A binder to this anti-sigma factor antagonist faced a problem of mixed chemistry. Towards the target's C-terminus, helices and loops place aliphatic and aromatic side chains beside several carboxylates. Covering the former can pay for association, whereas burying the latter is costly unless their bonds to water are replaced.

Target sequence: MTEQPQPGGPAVESGRLRVAVAVEPGMGVVTVAGELDHDSVGALDSAFDQLTQAEVSRVLLDCRELGFCDSTGLNALLRARLSAGEAGRRFGLVAPGPQLQRLLTVTGAAEVFEVYPDLDTARVDT

Starting nanobody (VHH) sequence: EVQLVESGGGLVQAGGSLRLSCVASGITIGNGLMAWYRQPPGNERDWVATIKGGKLNYADSVKGRFTVSRDNAKNTLYLQMNSLEPEDTATYYCWDHKKYIWGQGTLVTVSS

Co-folded model of the target and the binder:
């Protein structure tokens, strides 16, 4: 009995989160839309796992369409940063919305992430 | 209280020049990553230039015409804009990575 995953686009949904993975030369970009919480962090973790074998030195999480992130979501981001660092990779957040910016500020986590307003600024920070 | 305040905008004819200033207070800008952005009327905010340490980067649309620089003694970021075109009309904002903060903007209008 063989069950083959159907090839689809790069996006995966879990709960109220859509996650897409793209690999560019030297760079992995994970794009998220929706809400990052305990119901959805598994999809994010799976997206970062897809990059484990990629030959990239940077991982960026594009948060432009992320409308909500709670403390469970933040812990997932911190884990992703630590894992990237252990693999010799830089990790950055791109375009965090007002809710995520406030969470980062209140928790003191803003200073541990590289944070950019968009991918253009992130791409040139080498 | 951390603030970024842009100034130097105004009305200029095509081909002219302007220098924008962004004065930081409550934070020392040092060698950190900072950027200039612009928002044309009715459009999204676009990246213009970045500076980090001695590294400078520019959007293709402004290369060769705009120069970003920094004076740490005055805690000020500059954008020198030469050979201005009507397409450069926008509100210009400076941005600081360390505190993830924007200035209030300064309007540049380039008339043909």

Nothing was tested at the bench, and all structures and effects on binding were computed. Residues are numbered sequentially along each chain, not by an antibody scheme. Every substitution was made in the binder, and each candidate was built on and compared with the incumbent, the best design so far. The first incumbent was the starting nanobody, which could not be placed reliably on the target.

## Candidate 1: position 97

In the model, p.His97Phe in CDR3 appeared to compromise binding. It exchanged a polar imidazole for a larger, nonpolar ring. Neither design had a dependable pose, so contacts could not explain the decline, and the starting sequence was retained.

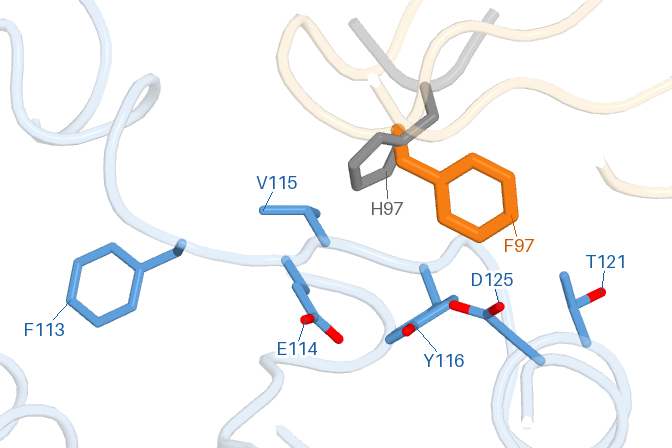
The p.His97Phe site, with the old side chain in gray, the new in orange and target residues, including Val115, Tyr116 and Asp125, in blue. Dashes in these pictures mark polar contacts in a single prediction; the discussion ignores those that don't recur across predictions.

## Candidate 2: positions 50, 55 and 100

Together, p.Thr50Asp and p.Lys55Arg in CDR2 and p.Tyr100Leu in CDR3 were flagged for a predicted loss of affinity. The set added a carboxylate, swapped one cation for another and removed an aromatic ring. With the pose still unresolved, none could be singled out, and all were discarded.

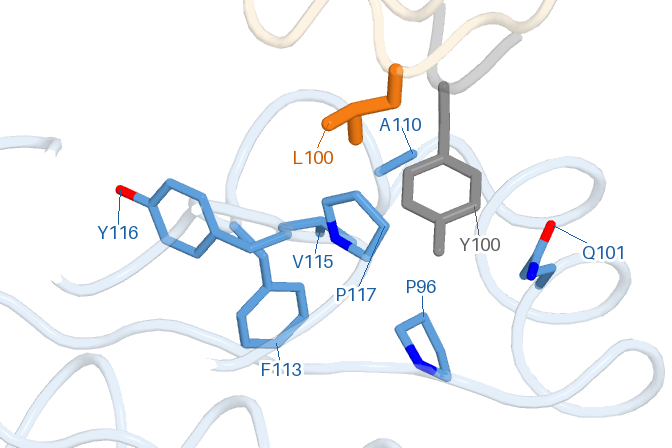
The p.Tyr100Leu substitution near the target's Gln101, Val115, Tyr116 and Pro117.

## Candidate 3: position 57

The p.Asn57Arg variant, altered in CDR2, was expected to bind far more strongly than the incumbent. A well-defined complex emerged, in which Arg57 formed a salt bridge with the target's Asp120, hydrogen-bonded to that residue's backbone and lay against Val124. Arginine's long stem and charged tip plausibly suited a helix offering both a nonpolar patch and an acid, despite the like charge of the target's nearby Arg123. This candidate became the incumbent.

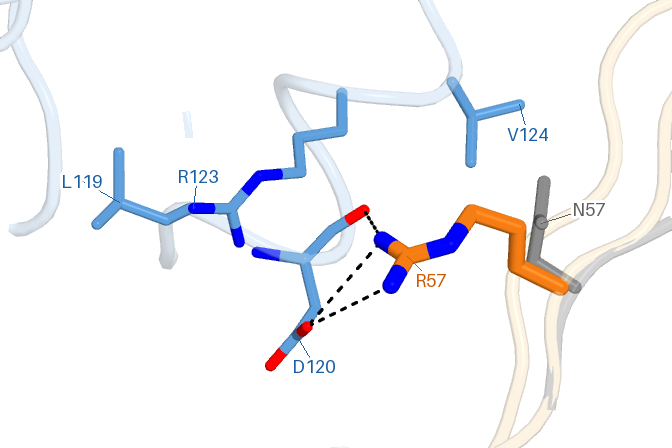
The p.Asn57Arg substitution beside the target's Asp120, Arg123 and Val124, with the old binder laid onto the new pose.

## Candidate 4: position 100

The CDR3 substitution p.Tyr100Phe appeared to compromise predicted binding severely. Tyr100 had rested on the target's loop residues Val115, Tyr116 and Pro117, and without its hydroxyl the binder had no reliable pose. That hydroxyl had no identified hydrogen bond to the target, so the contacts left the size of the loss unexplained. Tyrosine was retained.

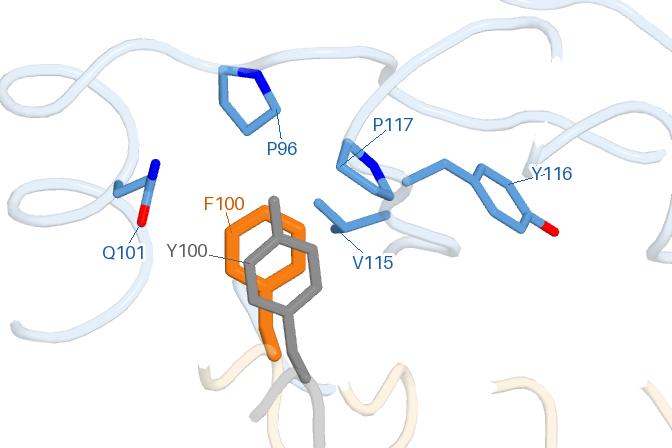
The p.Tyr100Phe substitution near the target's Val115, Tyr116 and Pro117.

## Candidate 5: position 35

For p.Ala35Thr in CDR1, the calculation signalled a large loss of affinity. Ala35 had only grazed the target's Thr121, and the variant could not be positioned with confidence. A branched side chain may have been too bulky here, either for the interface or for the neighbouring binder residues. Alanine stayed.

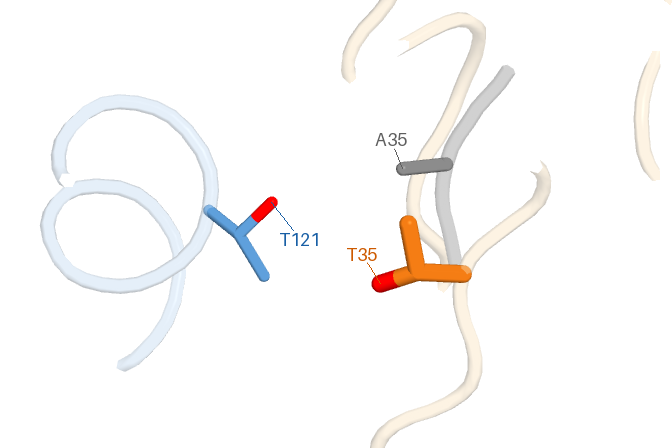
The p.Ala35Thr substitution opposite the target's Thr121.

## Candidate 6: positions 50, 55 and 100

With p.Thr50Lys, p.Lys55Arg and p.Tyr100Asn, binding was expected to be far weaker than the incumbent's. Thr50 had hydrogen-bonded to the target's Thr121 while fitting against Thr121 and Val124, Lys55 had hydrogen-bonded to the target's Thr126, and Tyr100 had covered the Val115–Pro117 loop. No credible pose survived. Because three contact points changed at once, the loss could not be apportioned, and the set was dropped.

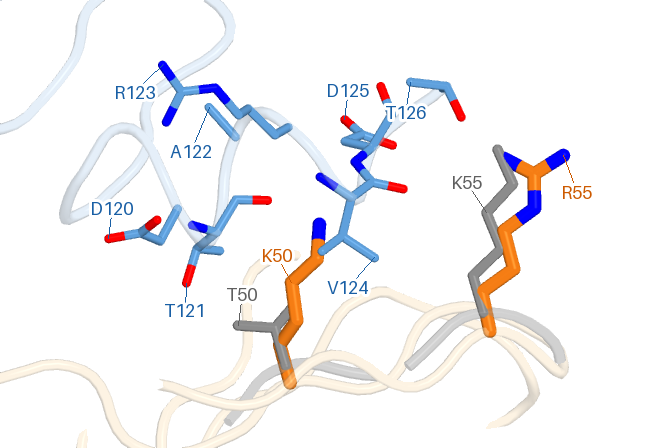
The p.Thr50Lys and p.Lys55Arg substitutions near the target's Thr121, Val124 and Thr126, with the variant laid onto the earlier pose.

## Candidate 7: position 50

Alone, p.Thr50Asn appeared to weaken modelled binding greatly. Threonine's contacts with the target's Thr121 and Val124 gave way to an uncertain pose. Asparagine can also form hydrogen bonds but lacks the methyl group and β-branching, which suggested that compact shape and nonpolar contact mattered more than polarity alone. The incumbent stood.

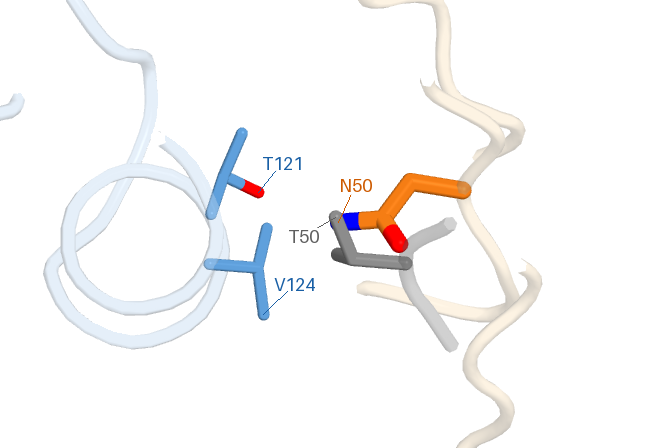
The p.Thr50Asn substitution beside the target's Thr121 and Val124.

## Candidate 8: position 33

A large predicted drop in affinity was flagged for p.Leu33Phe in CDR1. Leu33 had nestled among the target's Tyr116, Thr121, Val124 and Asp125, whereas the variant found no convincing placement. Both side chains are hydrophobic, so the likelier difficulty was fitting a broad, rigid ring into a space suited to leucine, which was kept.

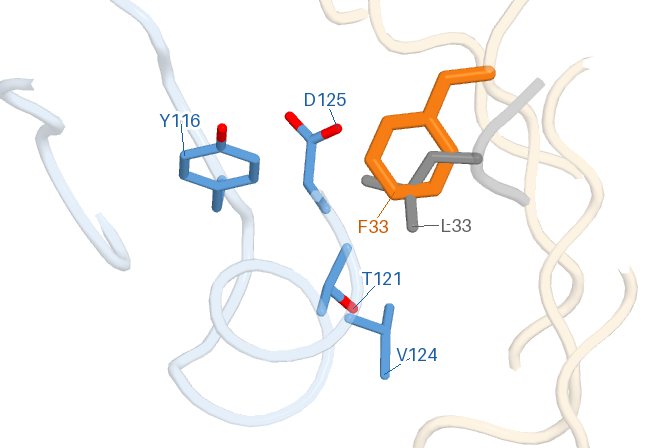
The p.Leu33Phe substitution among the target's Tyr116, Thr121, Val124 and Asp125.

## Candidate 9: position 97

The p.His97Arg variant was expected to bind more weakly than the incumbent. Arg97 preserved histidine's contact with the target's Tyr116 and added a salt bridge to Asp125, but the bridge between the binder's Arg57 and the target's Asp120 disappeared. One ion pair had thus been traded for another, perhaps because this pose could not satisfy both. The substitution was not adopted.

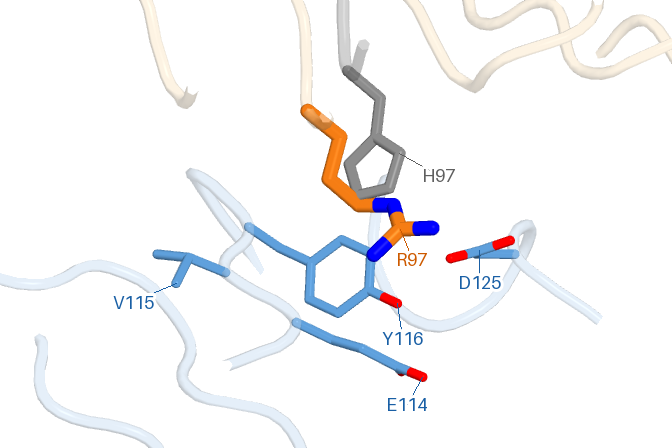
The p.His97Arg substitution near the target's Tyr116 and Asp125.

## Candidate 10: positions 57, 95 and 100

The combination of p.Arg57Glu, p.Trp95Arg and p.Tyr100Asp appeared to impair computed binding severely. It put an acid where Arg57 had paired with the target's Asp120, and charges where two CDR3 aromatics had lain: Trp95 on the target's Pro117 and Thr121, and Tyr100 on Val115–Pro117. The complex was no longer well defined. Repulsion and lost nonpolar contact were both plausible but inseparable causes, and the set was rejected.

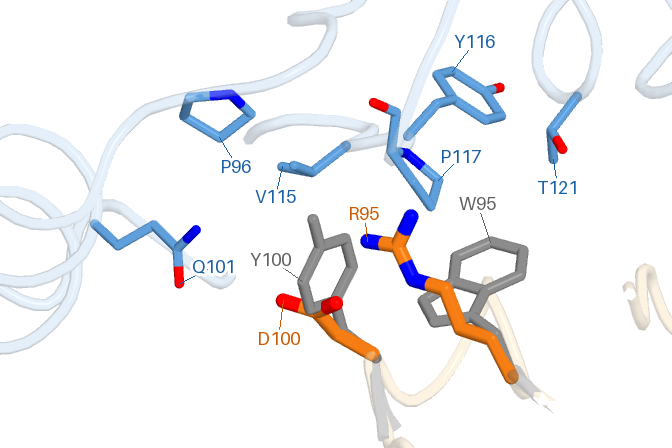
The p.Trp95Arg and p.Tyr100Asp substitutions near the target's Val115, Tyr116, Pro117 and Thr121, with the variant laid onto the earlier pose.

## Candidate 11: positions 35, 57 and 100

The set p.Ala35Pro, p.Arg57Lys and p.Tyr100Phe was flagged for a large predicted loss of affinity. Pro35, like alanine, just brushed the target's Thr121. Lys57 kept the contact with Val124 but neither polar link to Asp120, while Phe100 shifted onto the target's Pro96, Gln101, Leu104 and Ala110, retaining Val115.

Elsewhere, the binder's Trp47 and His97 gained contacts with Val124 and Val115, respectively, but Leu33 left Val124, and both Trp47 and Thr50 lost hydrogen bonds to Thr121. The new packing may not have repaid the lost polar interactions, although no single substitution could be blamed. The incumbent was unchanged.

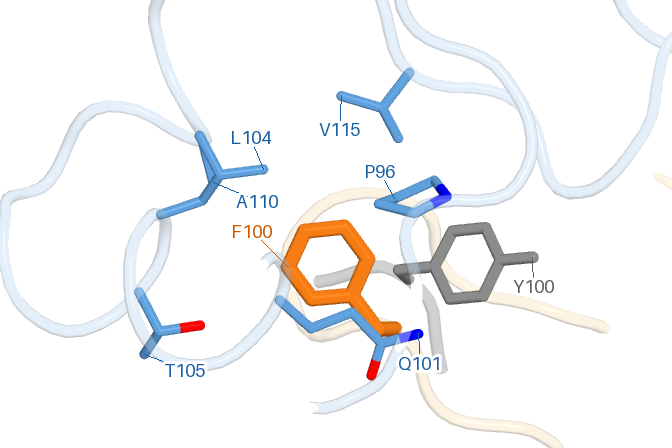
The p.Tyr100Phe substitution near the target's Pro96, Gln101, Leu104, Ala110 and Val115, with the old binder laid onto the new pose.

## Candidate 12: position 33

For p.Leu33Tyr, the expectation was far weaker binding than the incumbent's. Leucine's fit against the target's Tyr116, Thr121, Val124 and Asp125 was again replaced by an unresolved pose. Two aromatics, with and without a hydroxyl, had now fared alike, strengthening the inference that ring bulk was the obstacle. Leu33 remained.

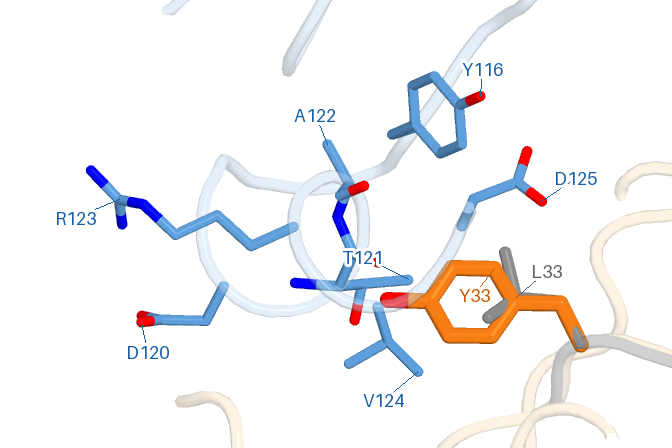
The p.Leu33Tyr substitution near the target's Tyr116, Thr121, Val124 and Asp125, with the variant laid onto the earlier pose.

## Candidate 13: position 95

In CDR3, p.Trp95Leu appeared to reduce predicted binding sharply. The indole had spanned the target's Pro117 and Thr121, and with leucine the binder could not be placed reliably. Aromatic faces stack well on proline, and a smaller aliphatic group probably could not supply the same surface. Tryptophan was retained.

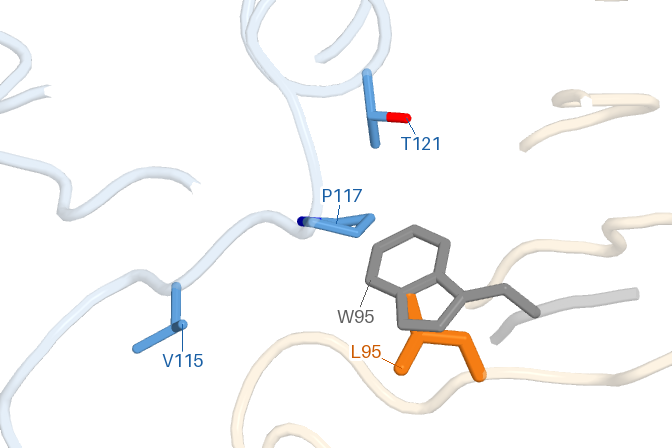
The p.Trp95Leu substitution beside the target's Val115, Pro117 and Thr121.

## Candidate 14: position 54

The CDR2 substitution p.Gly54Thr was flagged for a predicted gain in affinity. Neither residue touched the target consistently, so contacts did not account for the result. Replacing flexible glycine might have steadied the loop, though this remained conjecture. The candidate, carrying Thr54 and Arg57, became the incumbent.

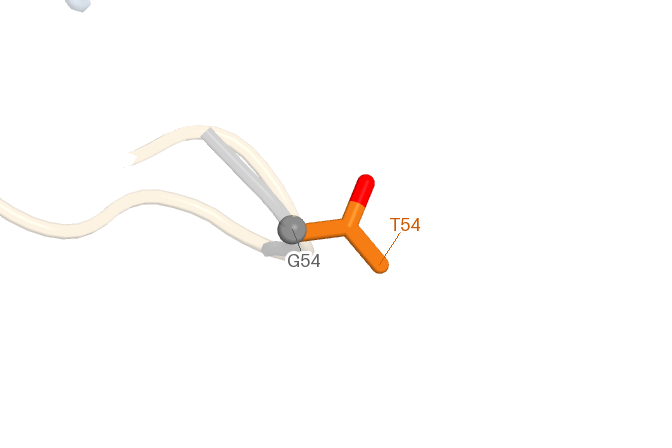
The p.Gly54Thr substitution, with no target residue close enough to be drawn.

## Candidate 15: positions 57, 97 and 100

With p.Arg57His, p.His97Gln and p.Tyr100Phe, binding was expected to be stronger than the incumbent's. His57 gave up arginine's links to the target's Asp120, but still lay against Val124 and now hydrogen-bonded to its backbone. Gln97 exchanged contact with the target's Tyr116 for a hydrogen bond to the Val115 backbone. Phe100 left Tyr116 and Pro117 to sit against Gln101, Ala110 and Val115.

The binder's Trp47 also gained contact with Val124, and Trp95 with Val115. In return, Leu33 lost its packing on Val124, Thr50 its packing on Thr121, and Lys55 a hydrogen bond to Thr126.

The Asp120 salt bridge was therefore dispensable in this context. Phenylalanine at position 100 had featured in two much poorer candidates, so its value seemed to depend on its partners, with the new backbone hydrogen bonds perhaps securing the shifted arrangement. No substitution could be credited alone, and all three entered the incumbent.

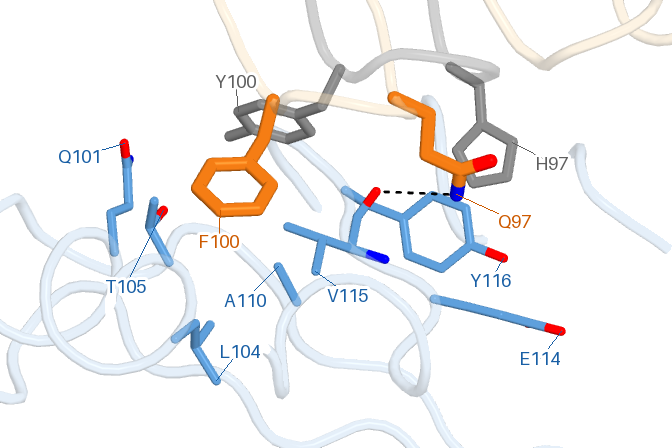
The p.Tyr100Phe and p.His97Gln substitutions near the target's Gln101, Ala110, Val115 and Tyr116.

## Candidate 16: position 50

In the model, p.Thr50Arg appeared to compromise binding severely. Thr50 had lain against the target's Val124, and arginine left the pose undetermined. As with the earlier replacements here, a larger, more polar group probably fitted poorly against the helix. Threonine was kept.

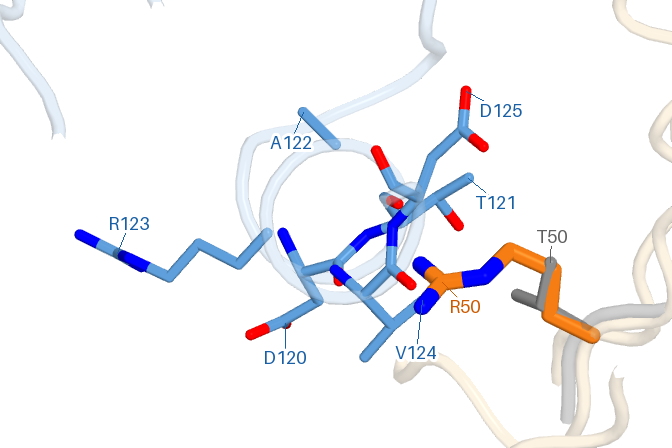
The p.Thr50Arg substitution near the target's Asp120, Thr121 and Val124, with the variant laid onto the earlier pose.

## The resulting design and the target's preferences

Candidate 15 was the best design overall, differing from the start by p.Gly54Thr, p.Asn57His, p.His97Gln and p.Tyr100Phe. It was predicted to bind far better, with a confidently modelled interface.

Final sequence: EVQLVESGGGLVQAGGSLRLSCVASGITIGNGLMAWYRQPPGNERDWVATIKGTKLHYADSVKGRFTVSRDNAKNTLYLQMNSLEPEDTATYYCWDQKKFIWGQGTLVTVSS

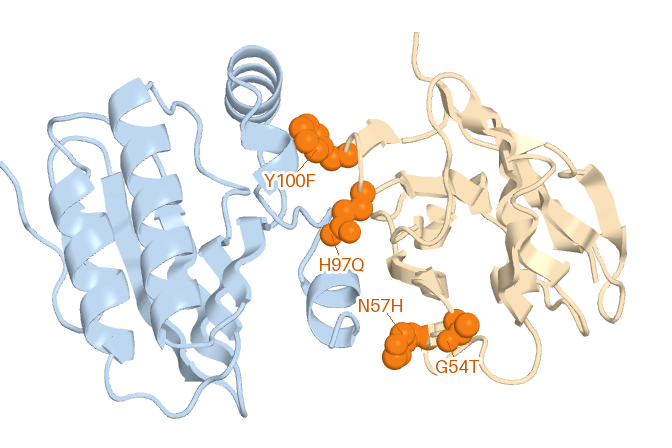
The final complex, with the target in pale blue, the binder in pale orange and side chains differing from the start as orange spheres.

The predictions favored aromatic cover for the target's Val115–Pro117 loop. This came from the binder's Trp95, from Phe100 (alongside His57 and Gln97), and from the framework residues Tyr37 and Trp102 on Pro117. Tyr37 also hydrogen-bonded to the target's Asp118 and Thr121. Against the target's Asp120–Val124 helix and the adjoining Asp125, they favored a close fit by Leu33, Thr50 and Trp47, with position 35 kept small.

Among polar contacts, the favored binder residue at position 57 both packed on Val124 and hydrogen-bonded to the target's backbone, as arginine and histidine did. Neutral Gln97 bonded to the backbone of the target's Val115, Lys55 bonded to that of Thr126, and Lys52 paired with Asp125 despite lying near the target's Arg90. Thr54 was preferred to glycine without steady contact.

The predictions disfavored aromatic rings at binder position 33, threonine at 35, larger or charged residues at 50, a smaller side chain at 95, phenylalanine or arginine at 97, and phenylalanine at 100 as a lone change. Acidic as this surface was, they favored preserving its close fit and hydrogen bonds over simply adding positive charge.